# Side-chain changes in a minibinder against propane 2-monooxygenase

The starting design is a 92-residue minibinder modelled against a largely helical surface of propane 2-monooxygenase from Actinomycetota. All structures and binding outcomes described here are computational predictions, and none comes from an experiment.

Target sequence, possibly a single domain of the enzyme: MTGAANRRQQKTWSMFGDVRRRPTPYEVVTGRFHYHFRRDPVPFEMDPEWSLNQWYLAHREGSPFQVDDWEGFRDPAKLTYRDYVALQHDREIYLDALVDRYEGNGTAATPRSGQANPGQAAPGRPGPGWVDTLRTLFVPLRFPLHVLQMVGLYVGQMAPSSYITNCAHFQAADEMRRIQRIAYWTRVLADAHGDDLARTATARRAWEDGPAWQPLRQTLEHLLIAYDWGEAFTGLNLVVKPAVDTLVNEMFGQLAEANGDRFLAELCTEFARDARRSQDWTQALTGYAIERRPELAGVLDDWVTTWRPRADEGVEGLAELFTTAPRPLAADVTARVREVHDEFLVGTSI

Starting binder sequence: GIFEFLYYNPFYPVDFDYDPDSEEDFKKAVEKIRKELESFDDVIDVELGRFSKYEIHAKITYESDEGEEEIHVSFKYNSDEPIFIPGGLFIF

The binder sits across two neighbouring regions of the target. In the first, its strand residues Glu47, His57 and Lys59 lie against target Trp50, while its Phe51 rests on target Met46, Asn53 and Tyr56 and its Glu55 forms a salt bridge with target Arg60. In the second, binder Lys76 hydrogen-bonds to the target backbone at Gly156, Gln157 and Ala159. The binder chain then runs past target Ser162 and Tyr163 into a loop, where its Asp80 pairs with target Arg74.

## P13S

The change P13S is predicted to be beneficial. Neither proline nor serine at this position in the binder's first strand makes lasting contact with the target, so the effect is probably indirect, perhaps through freeing the backbone from the proline ring. The binder shifts, bringing its Phe11 against target Tyr84 and Ala173 and its Asp80 against target Tyr163, while giving up hydrogen bonds to target Ser162 and Asn166. This mutant becomes the current lead.

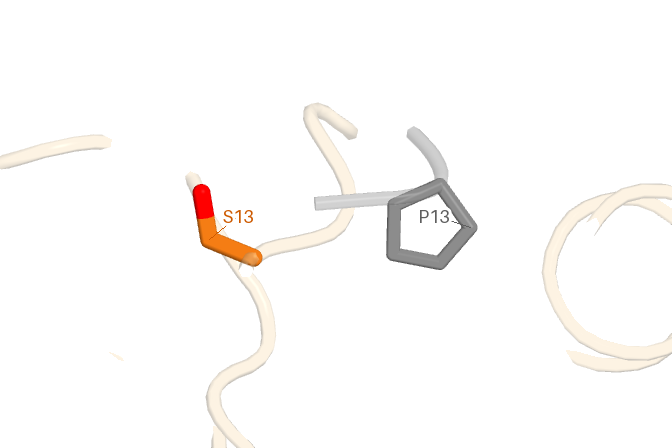
The P13S site, with the old side chain in gray and the new one in orange; target residues, blue in close-ups, are too distant to appear here. The close-ups each come from a single predicted structure, whose polar contacts are dashed; a bond that most other predictions lack is treated as absent in the text.

## F51V and I91N

With F51V and I91N together, predicted binding is far weaker. In the current lead, binder Phe51 lies against target Asn53 and Tyr56, whereas binder Ile91 only grazes target Tyr35. The mutant cannot be placed reliably on the target, so its contacts are unknown. Loss of the aromatic ring is a plausible cause, although this pair does not separate the changes. Neither is kept.

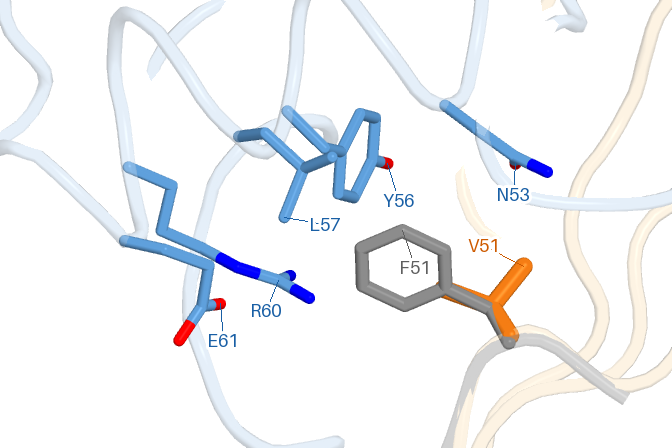
F51V beside target Asn53, Tyr56, Leu57, Arg60 and Glu61.

## E47D, R50D and E69G

The combination of E47D, R50D and E69G is predicted to be strongly deleterious. Binder Asp47 keeps the contact with target Trp50 and adds a hydrogen bond, and binder Asp50, unlike the arginine it replaces, bonds to the backbone of target Phe44 and Glu45. Binder position 69 stays outside the interface. The pose moves, however, and binder Phe11 loses target Tyr84 and Ala173 while binder Tyr54 leaves target Glu71. These losses, or a strand loosened by glycine, may outweigh the new contacts. The current lead stands.

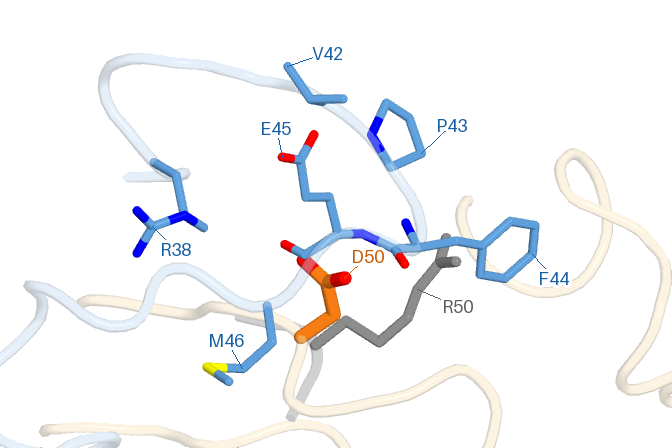
R50D with target Arg38 and the stretch from Val42 to Met46.

## E66K and F90I

Predicted binding is much weaker for the mutant carrying E66K and F90I, which is set aside. Binder position 66 has no stable partner in either form. Binder Phe90, by contrast, lies against target Leu52, Trp55 and Gln157 in the current lead, and isoleucine merely brushes target Tyr154. Binder Lys59 and Phe92 also lose their respective contacts with target Trp50 and Ser51. The smaller, branched side chain probably cannot cover the same surface as the ring, though the charge reversal may contribute.

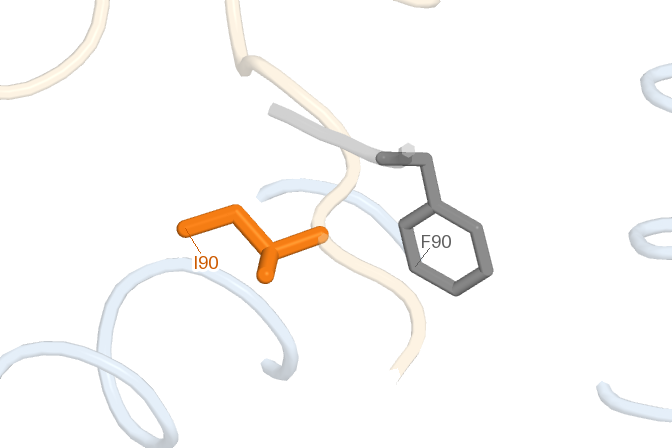
The F90I site, with no target residue near enough to be drawn.

## F3L, E55N and E66T

Together, F3L, E55N and E66T are predicted to be highly deleterious and are not retained. No dependable binding arrangement emerges. Of the original binder residues, only Glu55 engages the target, through its salt bridge to Arg60, which a neutral asparagine cannot reproduce. That loss is a reasonable explanation, but an effect of the other changes on the binder's fold cannot be excluded.

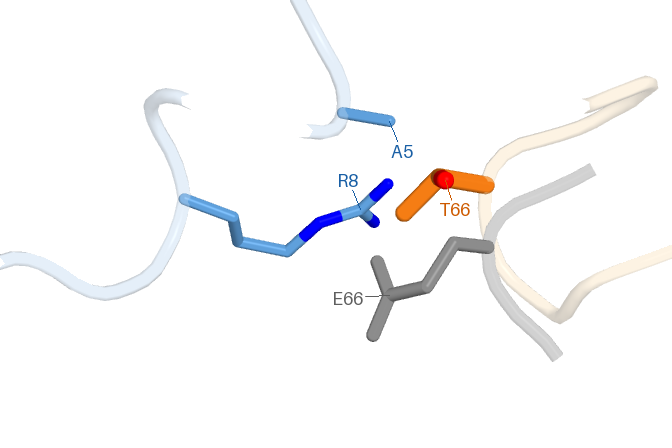
E66T with target Ala5 and Arg8.

## Y7K, D15E and E47K

Introducing Y7K, D15E and E47K makes predicted binding stronger. Binder position 7 loses a marginal contact with target Thr30, position 15 remains uninvolved, and Lys47 lies against target Trp50 as the glutamate did. Lysine may suit the electron-rich indole ring better than a carboxylate does, although its contribution is not isolated. In the adjusted pose, binder Phe51 reaches target Met46 and binder His72 reaches target Trp50, while contacts with target Ala173 and Trp55 are lost. All three changes pass into the current lead.

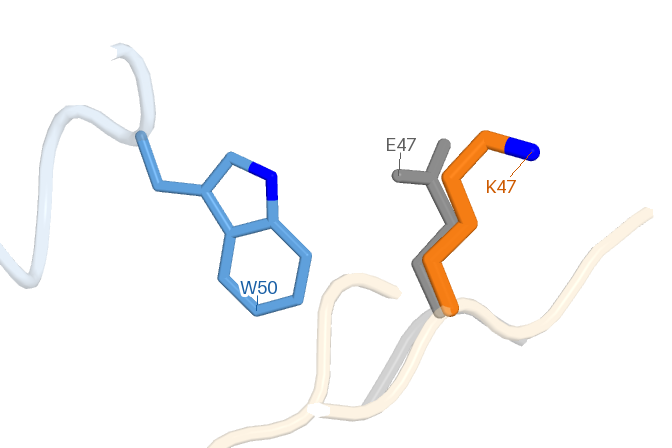
E47K next to target Trp50.

## E81M

On its own, E81M leaves predicted binding far weaker and is not carried forward. In this binder loop, glutamate rests on target Thr80 and hydrogen-bonds to the backbone of target Tyr81. Methionine preserves only the Thr80 contact, suggesting that a polar tip helps to position the loop. The binder also moves, separating its His72 from target Trp50 and its Ser74 from target Tyr56.

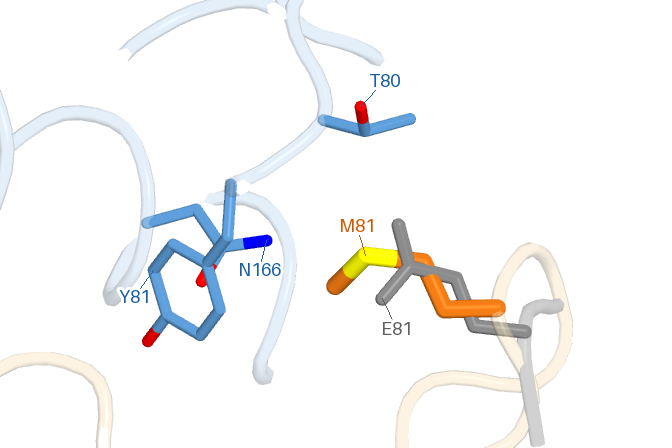
E81M with target Thr80, Tyr81 and Asn166.

## D80I, G87N and L89H

The set D80I, G87N and L89H is predicted to be markedly deleterious. Binder Ile80 still meets target Tyr163 but lacks the aspartate's salt bridge to target Arg74. Binder Asn87 gains hydrogen bonds to the backbone of target Gly156 and Gln157, which glycine only skimmed, and binder position 89 remains peripheral. Elsewhere, binder Phe51 loses target Met46 and binder Ile85 loses target Ser162. The added bonds apparently do not repay these losses, and the current lead is unchanged.

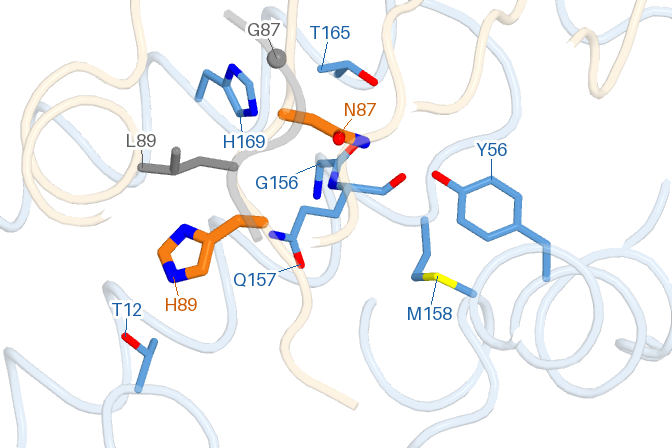
G87N and L89H among target residues including Gly156, Gln157, Met158 and His169.

## P10M, G49K and V73L

For P10M, G49K and V73L, predicted binding is much weaker, and the mutant is dropped. All three binder positions previously made only glancing contact. Now Met10 reaches target Leu153 and Ala173, Lys49 meets target Trp50, and Leu73 still only skims target Leu52. Meanwhile, binder Phe51 withdraws from target Met46 and Leu57, and binder His72 from target Trp50. The added bulk may displace side chains that were already well seated.

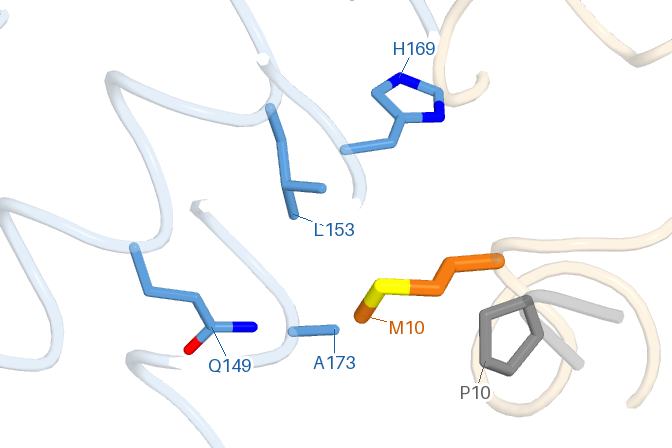
P10M with target Gln149, Leu153, His169 and Ala173.

## Y12F and P86L

The pair Y12F and P86L is predicted to be beneficial and joins the current lead. Direct contacts explain little: binder position 12 stays clear of the target, and binder Leu86 gains only a light touch on target His169. Replacing a strand proline may allow the backbone to settle differently. Binder Phe11 now lies against target His169 and binder Glu55 hydrogen-bonds to target Tyr56. Binder Ser74 loosens from that tyrosine, and binder Glu81 loses its bond to the target backbone, so that bond appears dispensable in this pose.

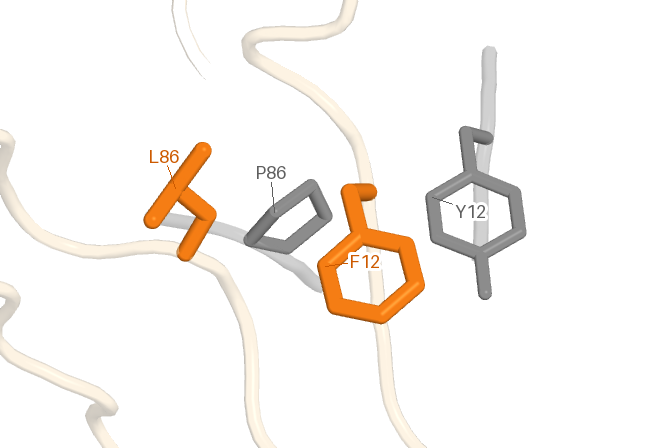
P86L and Y12F, with no target residue close enough to be shown.

## F51V

Made alone, F51V is predicted to be strongly deleterious and is rejected. In the current lead, binder Phe51 spans target Met46, Asn53, Tyr56, Leu57 and Glu61, whereas valine scarcely reaches target Met46 and Arg60. Valine is hydrophobic and well suited to strands, so the missing property is probably the ring's reach and flat surface. This result also suggests that F51V could account for the earlier outcome alongside I91N.

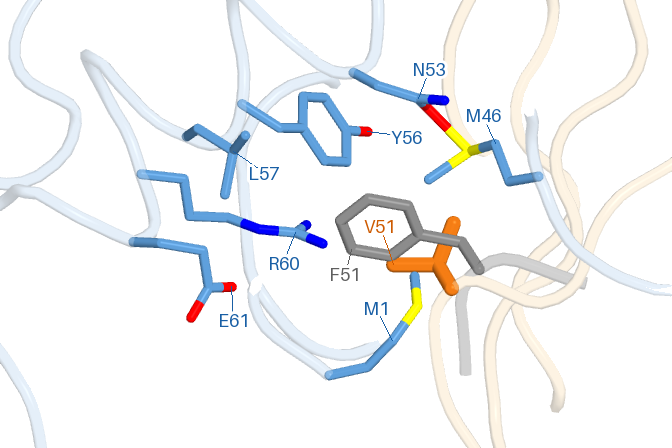
F51V with target residues including Met46, Asn53, Tyr56, Leu57 and Arg60.

## R34H and F90I

Predicted binding becomes far weaker with R34H and F90I, and neither is adopted. Binder position 34, in a helix, has no persistent target contact before or after. Binder Phe90 lies against target Leu52, Tyr56, Gln157 and Met158, of which isoleucine retains only Leu52. The hydrogen bond from binder Glu55 to target Tyr56 also disappears. Both mutants containing F90I fare poorly, which implicates the lost ring without isolating it.

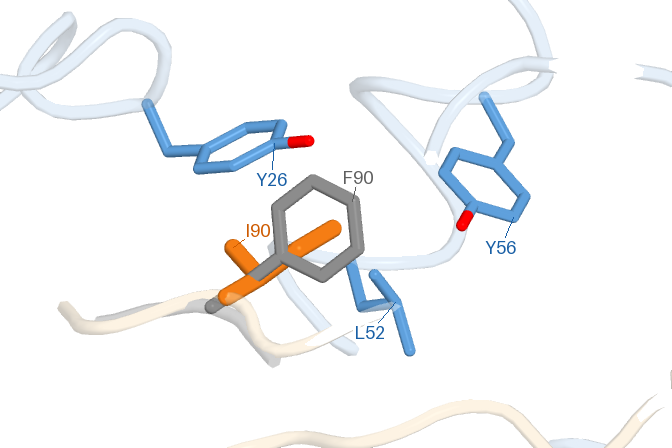
F90I with target Tyr26, Leu52 and Tyr56.

## F26M, S74L and K76V

Combining F26M, S74L and K76V is predicted to be severely deleterious, so the current lead remains. The mutant's position on the target is too uncertain to interpret. Beforehand, binder Phe26 has no regular contact and binder Ser74 only brushes target Leu52 and Tyr56. Binder Lys76, however, hydrogen-bonds to target Thr165 and the backbone of Gly156, Gln157 and Ala159. Valine would relieve the like-charge approach to target Arg60 but cannot supply those bonds, making K76V the likeliest cause.

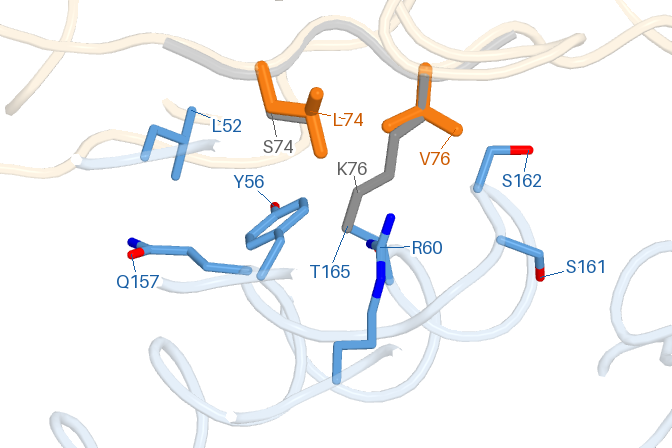
K76V and S74L with target residues including Tyr56, Arg60, Gln157, Ser162 and Thr165.

## The design carrying Y7K, Y12F, P13S, D15E, E47K and P86L

The best design overall is the mutant produced by adding Y12F and P86L to the earlier retained changes. Its predicted binding is far stronger than that of the starting design, and its interface is modelled with confidence.

Final binder sequence: GIFEFLKYNPFFSVEFDYDPDSEEDFKKAVEKIRKELESFDDVIDVKLGRFSKYEIHAKITYESDEGEEEIHVSFKYNSDEPIFILGGLFIF

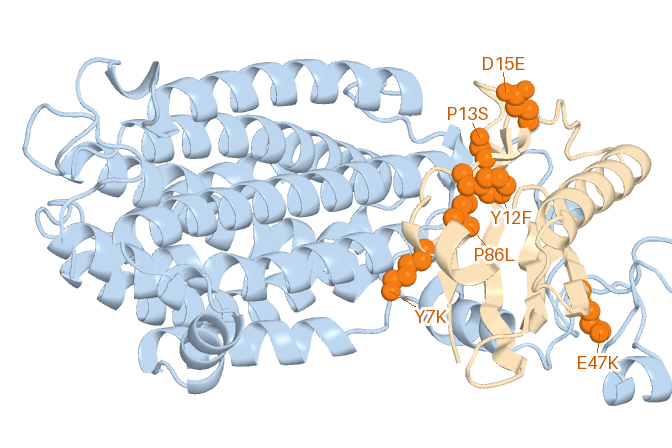
The final complex, with the target in pale blue, the binder in pale orange and side chains that differ from the start as orange spheres.

The predictions favor a binder with large aromatic side chains on the target surface around Tyr56, most clearly at binder position 51 and probably at 90. Target Trp50 is covered by binder Lys47, His57, Lys59 and His72, while binder Phe11 occupies a separate patch around target His169 and Phe170. Among the binder's polar positions, they favor lysine at 76 to bond with the target backbone, acids at 55 and 80 opposite target Arg60 and Arg74, and glutamate over methionine at 81. Only the last of these polar preferences is tested alone.

Replacing the binder's strand prolines at 13 and 86 accompanies stronger predicted binding, possibly by letting existing contacts settle. The predictions argue against shrinking the central aromatic residues, neutralizing the charged anchors, or adding peripheral bulk that gains new contacts at the expense of established ones.